Interviewer: The target is a DUF5069 domain-containing protein from Roseimicrobium sp. ORNL1: MNPPQRSPREKVGGLFYFGRMLDKIRVHQRGELPEEYHPNFGLAIGMDGRMCSYLGVAFAEVCTRVQQGGTDEEILAWCCEHSGFQLTEERVYIWNEFARKVGWNDLPGRFLRRVKAEDGLADRDDLVTAFEIIDFREGRAK

The starting antibody Fv, with VH and VL each numbered sequentially, is: VH: EVQLVQSGAEVKKPGASVKVSCKASGYTFTNDYIHWVRQAPGQGLEWMGRIKAKNGATNYAQKFQGRVTMTRDTSISTAYMELSRLRSDDTAVYYCARYSLMYWGQGTLVTVSS VL: QSVLTQPPSVSEAPRQRVTISCSGSSSNFEDSDVHWYQQLPGKAPKLLIYYNAIRAAGVSDRFSGSKSGTSASLAISGLQSEDEADYYCAAEDLITSRWVFGGGTKLTVL

Computed backbone of the complex, before any changes:
Amino acid sequence: MNPPQRSPREKVGGLFYFGRMLDKIRVHQRGELPEEYHPNFGLAIGMDGRMCSYLGVAFAEVCTRVQQGGTDEEILAWCCEHSGFQLTEERVYIWNEFARKVGWNDLPGRFLRRVKAEDGLADRDDLVTAFEIIDFREGRAK
Amino acid sequence: EVQLVQSGAEVKKPGASVKVSCKASGYTFTNDYIHWVRQAPGQGLEWMGRIKAKNGATNYAQKFQGRVTMTRDTSISTAYMELSRLRSDDTAVYYCARYSLMYWGQGTLVTVSS
Amino acid sequence: QSVLTQPPSVSEAPRQRVTISCSGSSSNFEDSDVHWYQQLPGKAPKLLIYYNAIRAAGVSDRFSGSKSGTSASLAISGLQSEDEADYYCAAEDLITSRWVFGGGTKLTVL
């Protein structure tokens, strides 16, 4: 089965993860997001919640905006205008360096190791970060 | 279009077991969990547990641990909930639901009386 | 462990606004999302609001949801007699991955 969402490494406006979040919202609104992804849908302490918090928008507001249609770039521009967030090269860099390292030597890493063990991946020491685990589980890596 | 159709009403005696079925159509059955929620007469909704249709993994509410068994048959897109050692306070309407409780079956009345 | 507390009943006059509260007793409720259901007599529950504030498809904009800290609210404006129903909040416990419902609130339109 094809994964319902793009890789978190694909960029929109230079930002990791934003495009994946939009795919997830679109698929969920169609009733087609596999339920195993639902516990993390818009979760405040998950990547959806952190992406929204960084941009200064509420996840529910983004969902409402996505429902109206438009391109990824139009929706990102809307987020920035709505919150007054200035999307600078420095802010893109800061988000991207954070996002790609979630799970490495941090509190989320403890949670991800438990999830790996439940998926039968406890011996995969090369899969550490959320991005690495997601891309492996969805068939984009090794 | 999406439907969850449950088996018909049942009358049981205390100590017996009941098995309620929930047949799904109009979506990819293996994408979702099937949840079971019951409601005693005049009472609120009570989540009993769920089963992942893809692999059969279950998560039961603590109250029902040891009495409830949830199974499914992917070849006929059907989930089952079995409740054993029935007592009169198990009299309720039993619902199946999917997609994080967004879509519900019609309910199955189970009456436990002597 | 989580218990979701709702008032057992609320009432209000037609065309007015009513709110129904839902509060959690556990510390992880602050991070949980709340969903709201309407149940008409003899019917299965119907989703109104999910993830605190997103309206389900086909639900009137008279219904809205919000959440702040340990408390969530369902608001219904422009009350109509057909809004008389039982209303439930629900959440998934982040630690156990189990669902819990509030006790339900009976709405009467006077």

Designer: All structures and outcomes here are computed predictions, so real binding may differ.

Interviewer: Evaluate VH p.Tyr99Arg, in CDR-H3: better binder, worse binder, or equivalent?

Designer: A far worse binder than the start, by prediction. VH Tyr99 hydrogen-bonds to the backbone of target His28, Glu32 and Leu33 and rests against target His28, Gly31 and His38. With arginine, the antibody cannot be placed reliably, suggesting that a flexible, charged chain is a poor substitute for the ring.

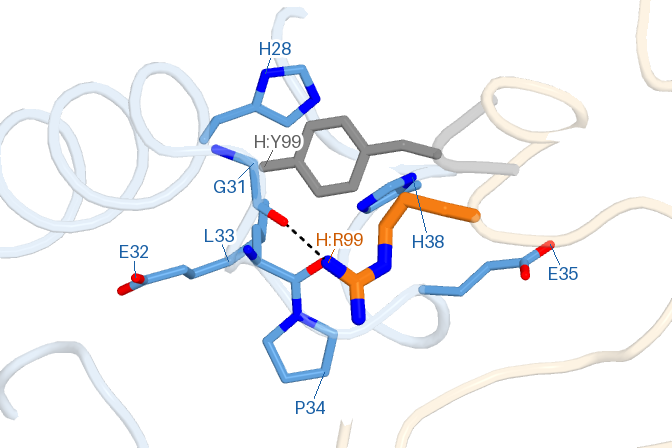
VH p.Tyr99Arg near target His28, Glu35 and His38, with the old side chain gray, the new one orange and target residues blue. The close-ups each come from a single predicted structure, whose polar contacts are dashed; the text follows the consensus of the predictions, so the two can differ.

Interviewer: Can VH p.Ser100Thr, next door, be regarded as beneficial?

Designer: No, it is predicted to be detrimental. Threonine keeps serine's hydrogen bonds, from its backbone to target Glu35 and from its side chain to target His38, and new bonds appear nearby. The contacts don't explain the decline.

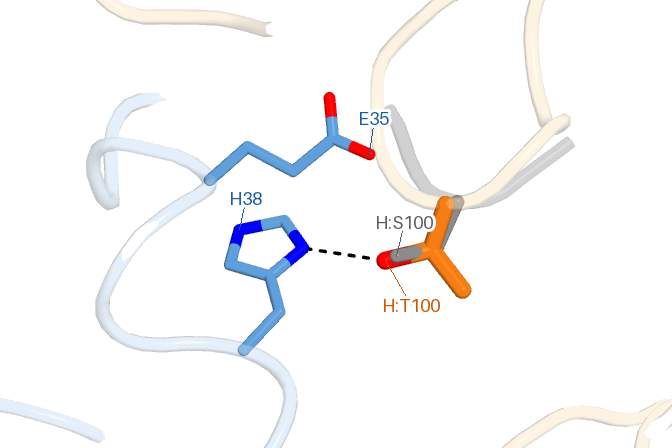
VH p.Ser100Thr beside target Glu35 and His38.

Interviewer: True or false: VH p.Tyr33Arg, in CDR-H1, costs some binding.

Designer: True, predicted binding is lost. Like tyrosine, arginine lies against target Glu35 and bonds to it through the backbone. Despite small gains at target His28, the salt bridge from VH Lys52 to target Glu36 disappears, which may contribute.

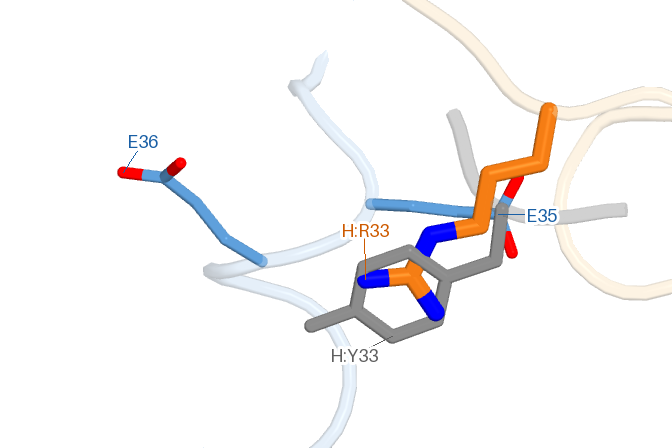
VH p.Tyr33Arg beside target Glu35 and Glu36.

Interviewer: What consequence does VH p.Tyr99Asn have?

Designer: Modelled binding becomes weaker. Asparagine still reaches target Leu33, Glu35 and His38, but gives up tyrosine's contacts with target His28, Gly31 and Glu32. It seems too short to span the site.

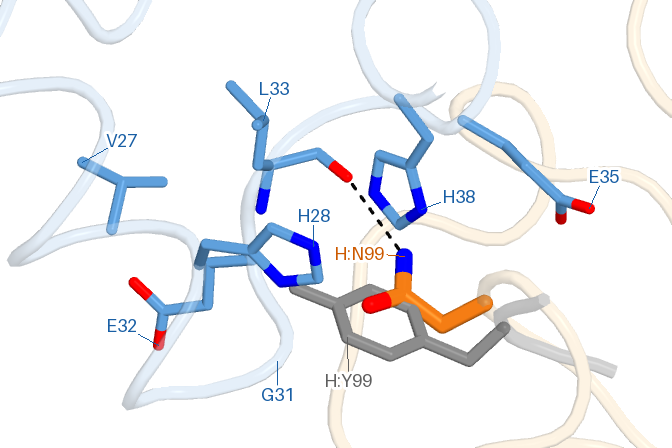
VH p.Tyr99Asn among target His28, Glu32, Leu33 and His38.

Interviewer: How does VH p.Ser100Asn alter recognition of the target?

Designer: Predicted recognition worsens sharply. Where serine bonds to target Glu35 and His38, the mutant yields no dependable bound arrangement. The larger amide may not fit.

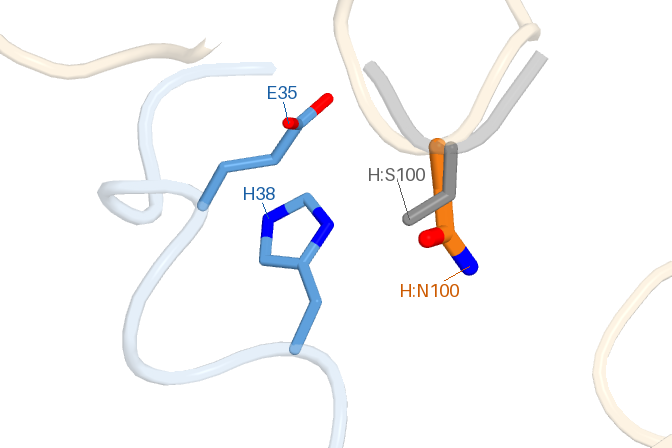
VH p.Ser100Asn with target Glu35 and His38.

Interviewer: Does VH p.Tyr99Lys weaken or strengthen the grip?

Designer: It greatly weakens the expected grip, leaving the docking uncertain. Lysine can donate hydrogen bonds, but probably cannot reproduce tyrosine's flat surface against target His28 and His38.

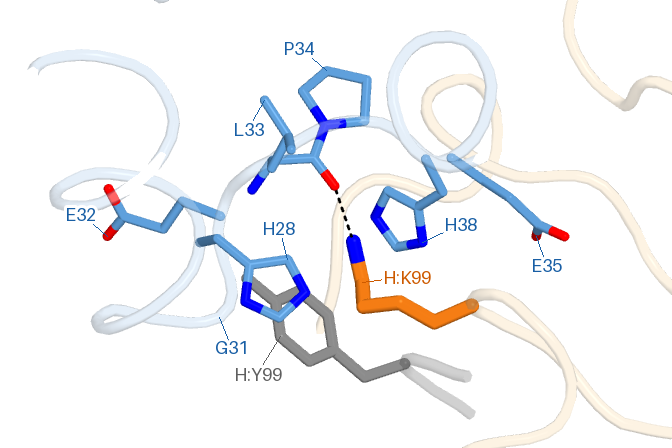
VH p.Tyr99Lys among target His28, Gly31 and His38.

Interviewer: Is VH p.Arg98Asn, at the base of CDR-H3, better, worse or equivalent?

Designer: Far worse in the prediction, with no trustworthy placement. Arginine only grazes target Gly31 and Glu35, so direct contacts hardly explain this. It may hold the loop in shape for VH Tyr99 and Ser100.

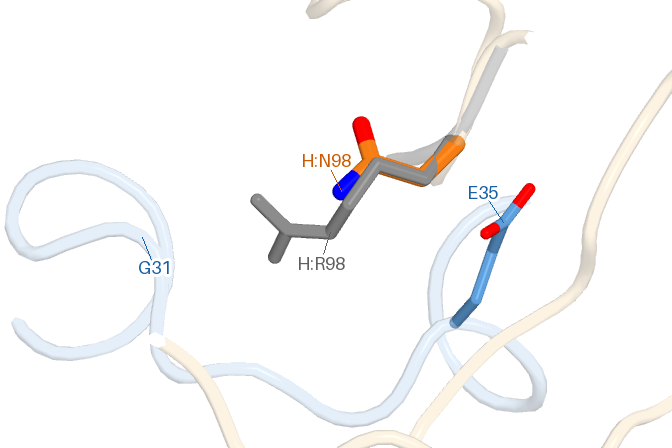
VH p.Arg98Asn laid onto the earlier design's pose, near target Gly31 and Glu35.

Interviewer: Is VH p.Tyr33Trp beneficial for engaging the target?

Designer: No, the computed effect is detrimental. Tryptophan still leans on target Glu35 but loses the backbone hydrogen bond, and VH Asn31 lets go of target Pro34 and Glu35. The bulkier ring may displace CDR-H1, outweighing contacts gained by CDR-H3.

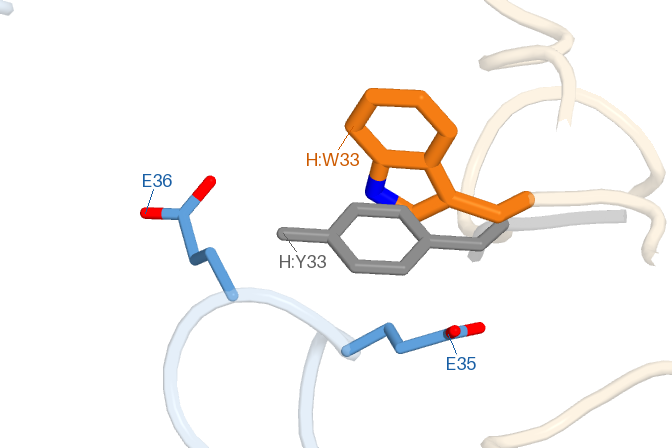
VH p.Tyr33Trp with target Glu35 and Glu36.

Interviewer: True or false: VH p.Tyr99Leu sacrifices binding.

Designer: True, the predicted loss is large, and no convincing complex emerges. Leucine is hydrophobic, but its branched shape presumably fits poorly where the ring meets target His28 and His38, and it has no hydroxyl to offer the target's backbone.

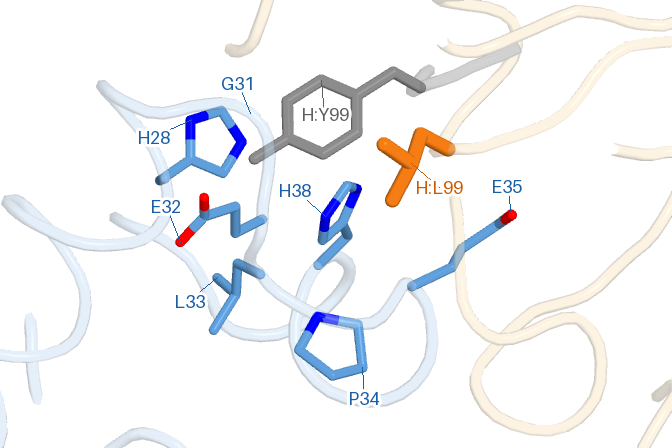
VH p.Tyr99Leu among target His28, Leu33 and His38.

Interviewer: What does VL p.Glu92Leu, in CDR-L3, do to binding?

Designer: Predicted binding becomes stronger. Glutamate only brushes target Pro39, whereas leucine settles against it, and a nonpolar side chain plausibly suits the proline ring better than a charge. The gain comes even though VH Lys52 loses its salt bridge to target Glu36. This mutant replaces the start as the best design so far.

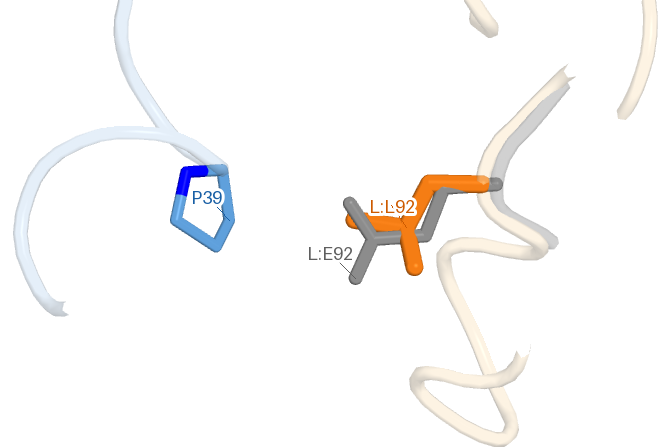
VL p.Glu92Leu beside target Pro39.

Interviewer: On that background, how does VL p.Asp33Asn, in CDR-L1, alter recognition?

Designer: Modelled recognition improves. Aspartate scarcely meets target Phe41 and Gly42, while asparagine hydrogen-bonds to the backbone of that phenylalanine. The likely reason is that an amide can donate to a backbone carbonyl, which a carboxylate cannot. VH Arg98 also gains a bond to the backbone of target Gly31. The best design so far now carries both VL swaps.

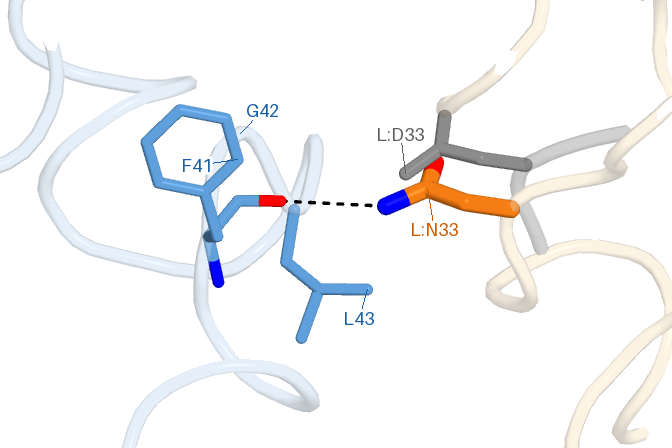
VL p.Asp33Asn near target Phe41, Gly42 and Leu43.

Interviewer: Does VL p.Asp31Met, in the same loop, loosen or tighten the grip?

Designer: Neither, the expected grip is essentially unchanged. Methionine touches target Ile45 as aspartate does, while VL Tyr51 loses contact with target His28. Extra hydrophobicity brings no evident benefit, so aspartate stays.

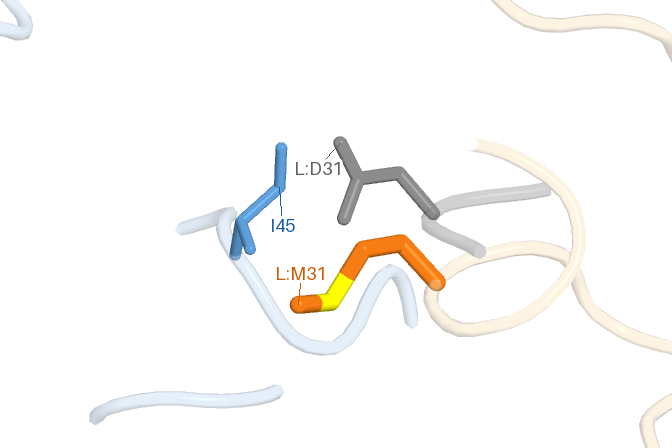
VL p.Asp31Met beside target Ile45.

Interviewer: Evaluate VH p.Tyr33Leu against the best design so far.

Designer: It is predicted to be a far worse binder. Leucine keeps both the packing and the backbone bond with target Glu35, so the contacts don't account for it. Since arginine and tryptophan also fall short, tyrosine's particular size and shape may matter.

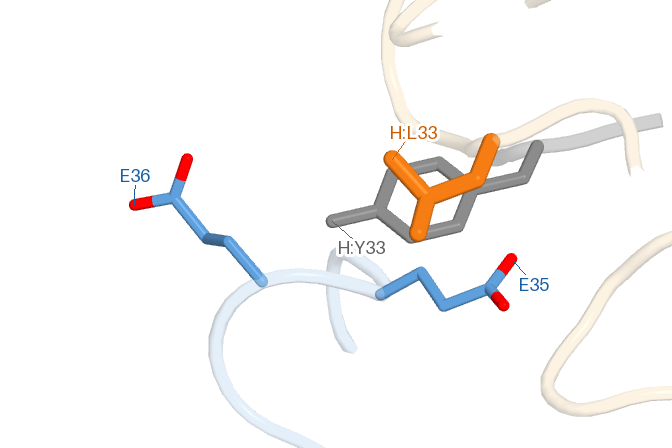
VH p.Tyr33Leu near target Glu35 and Glu36.

Interviewer: Can VH p.Tyr99Met be considered beneficial?

Designer: No, it is modelled as detrimental. Methionine preserves packing against target His28, Gly31 and His38, but loses the bonds to the backbone of target His28, Glu32 and Leu33. VH Arg98 loses its bond too. Packing alone apparently cannot replace a ring tipped with a hydroxyl.

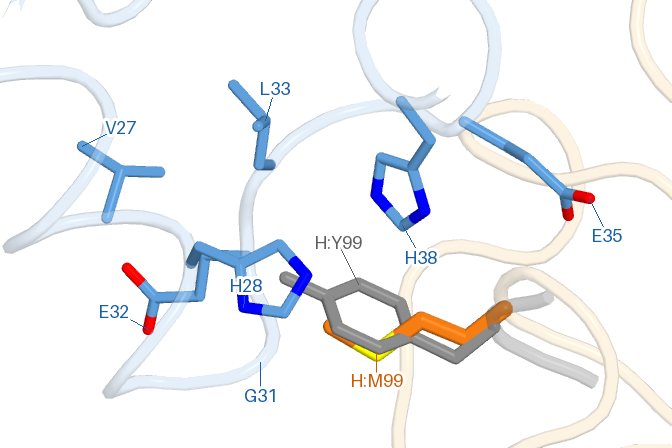
VH p.Tyr99Met among target His28, Gly31, Leu33 and His38.

Interviewer: True or false: VL p.Asp31Ser costs binding.

Designer: False; predicted binding is retained at about the same level. Serine also touches target Ile45, although the VH Arg98 bond and the packing of VL Tyr51 on target His28 drop away. The position looks tolerant, and the swap is not carried forward.

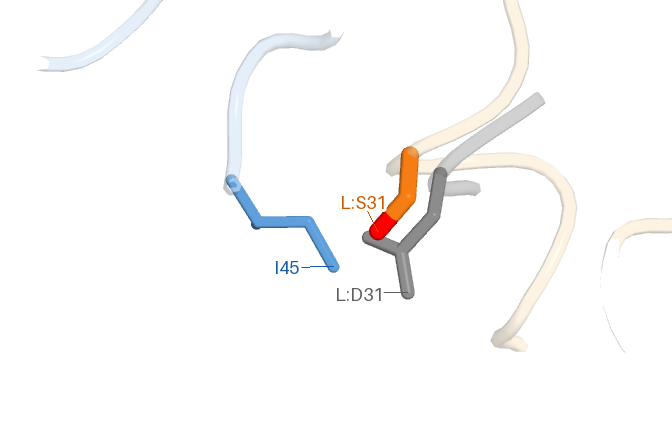
VL p.Asp31Ser with target Ile45.

Interviewer: What follows from VH p.Ser100Arg?

Designer: Computed binding becomes much weaker. Arginine reaches target His28 with a hydrogen bond, but forfeits the side-chain bonds serine now makes to target Glu35 and His38. VH Met102 and VL Tyr51 come away from target His28, and VL Asn33 loses its bond to target Phe41. As with threonine and asparagine, added bulk may be the trouble.

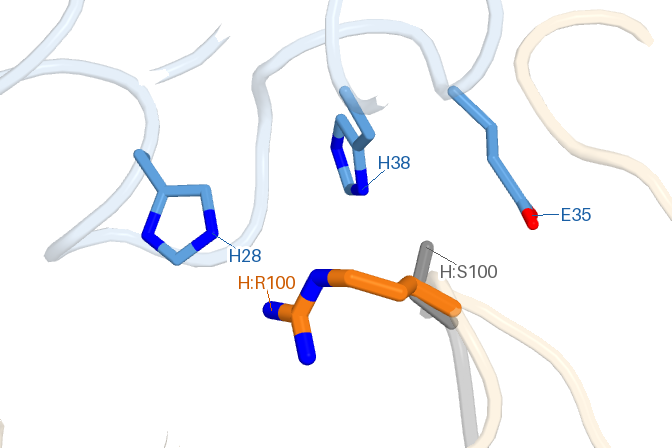
VH p.Ser100Arg among target His28, Glu35 and His38.

Interviewer: How does VL p.Tyr50Asn, in the framework beside CDR-L2, affect recognition?

Designer: Predicted recognition improves, and the swap is kept. Tyrosine lies against target His28, whereas asparagine hardly reaches it. Neighbouring VL Tyr51 gains a hydrogen bond to that histidine, though VH Arg98 loses its bond to target Gly31. The smaller residue may give its neighbour room for a better interaction.

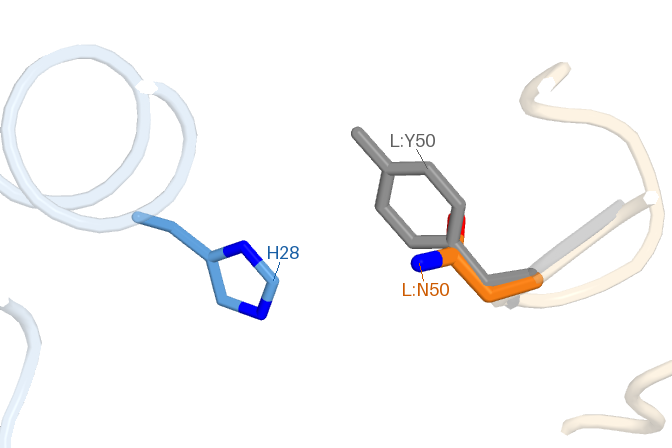
VL p.Tyr50Asn beside target His28.

Interviewer: Which design is best overall?

Designer: The one combining VL p.Glu92Leu, p.Asp33Asn and p.Tyr50Asn with an unchanged VH, which is predicted to bind far better than the start: VH: EVQLVQSGAEVKKPGASVKVSCKASGYTFTNDYIHWVRQAPGQGLEWMGRIKAKNGATNYAQKFQGRVTMTRDTSISTAYMELSRLRSDDTAVYYCARYSLMYWGQGTLVTVSS VL: QSVLTQPPSVSEAPRQRVTISCSGSSSNFEDSNVHWYQQLPGKAPKLLINYNAIRAAGVSDRFSGSKSGTSASLAISGLQSEDEADYYCAALDLITSRWVFGGGTKLTVL

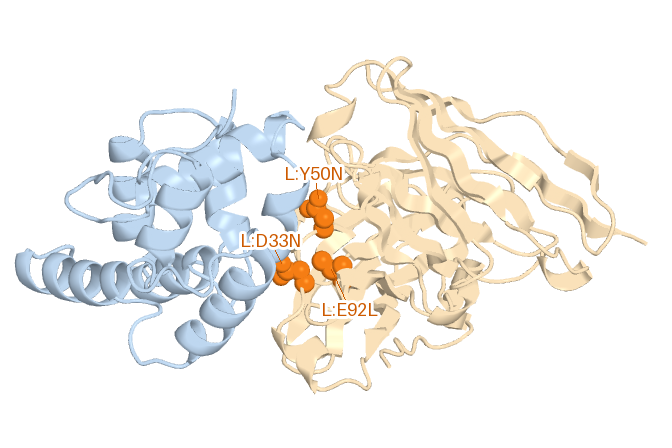
The final complex, with the target pale blue, the binder pale orange and side chains that differ from the start as orange spheres.

Interviewer: What does this target want from a binder?

Designer: The predictions favor a VH core gathered around target His28, Glu35 and His38. It uses tyrosine at VH 99 for both packing and bonds to the target's backbone, a small serine at VH 100, tyrosine at VH 33, and arginine at VH 98, perhaps as loop support. VH Asn31 and VH His35 also bond to target Glu35, though no swap tests them.

In VL, they favor nonpolar leucine at 92 against target Pro39, a hydrogen-bond donor at 33 for the backbone of target Phe41, and the smaller asparagine at 50 beside VL Tyr51. VL 31 accepts aspartate, methionine or serine. VL Ile54 and Leu94, both untested, add hydrophobic contact around target Ala60 and Leu43 respectively.

They argue against enlarging VH Ser100, replacing VH Tyr33, Arg98 or Tyr99, or adding positive charge to that core simply because target glutamates lie nearby.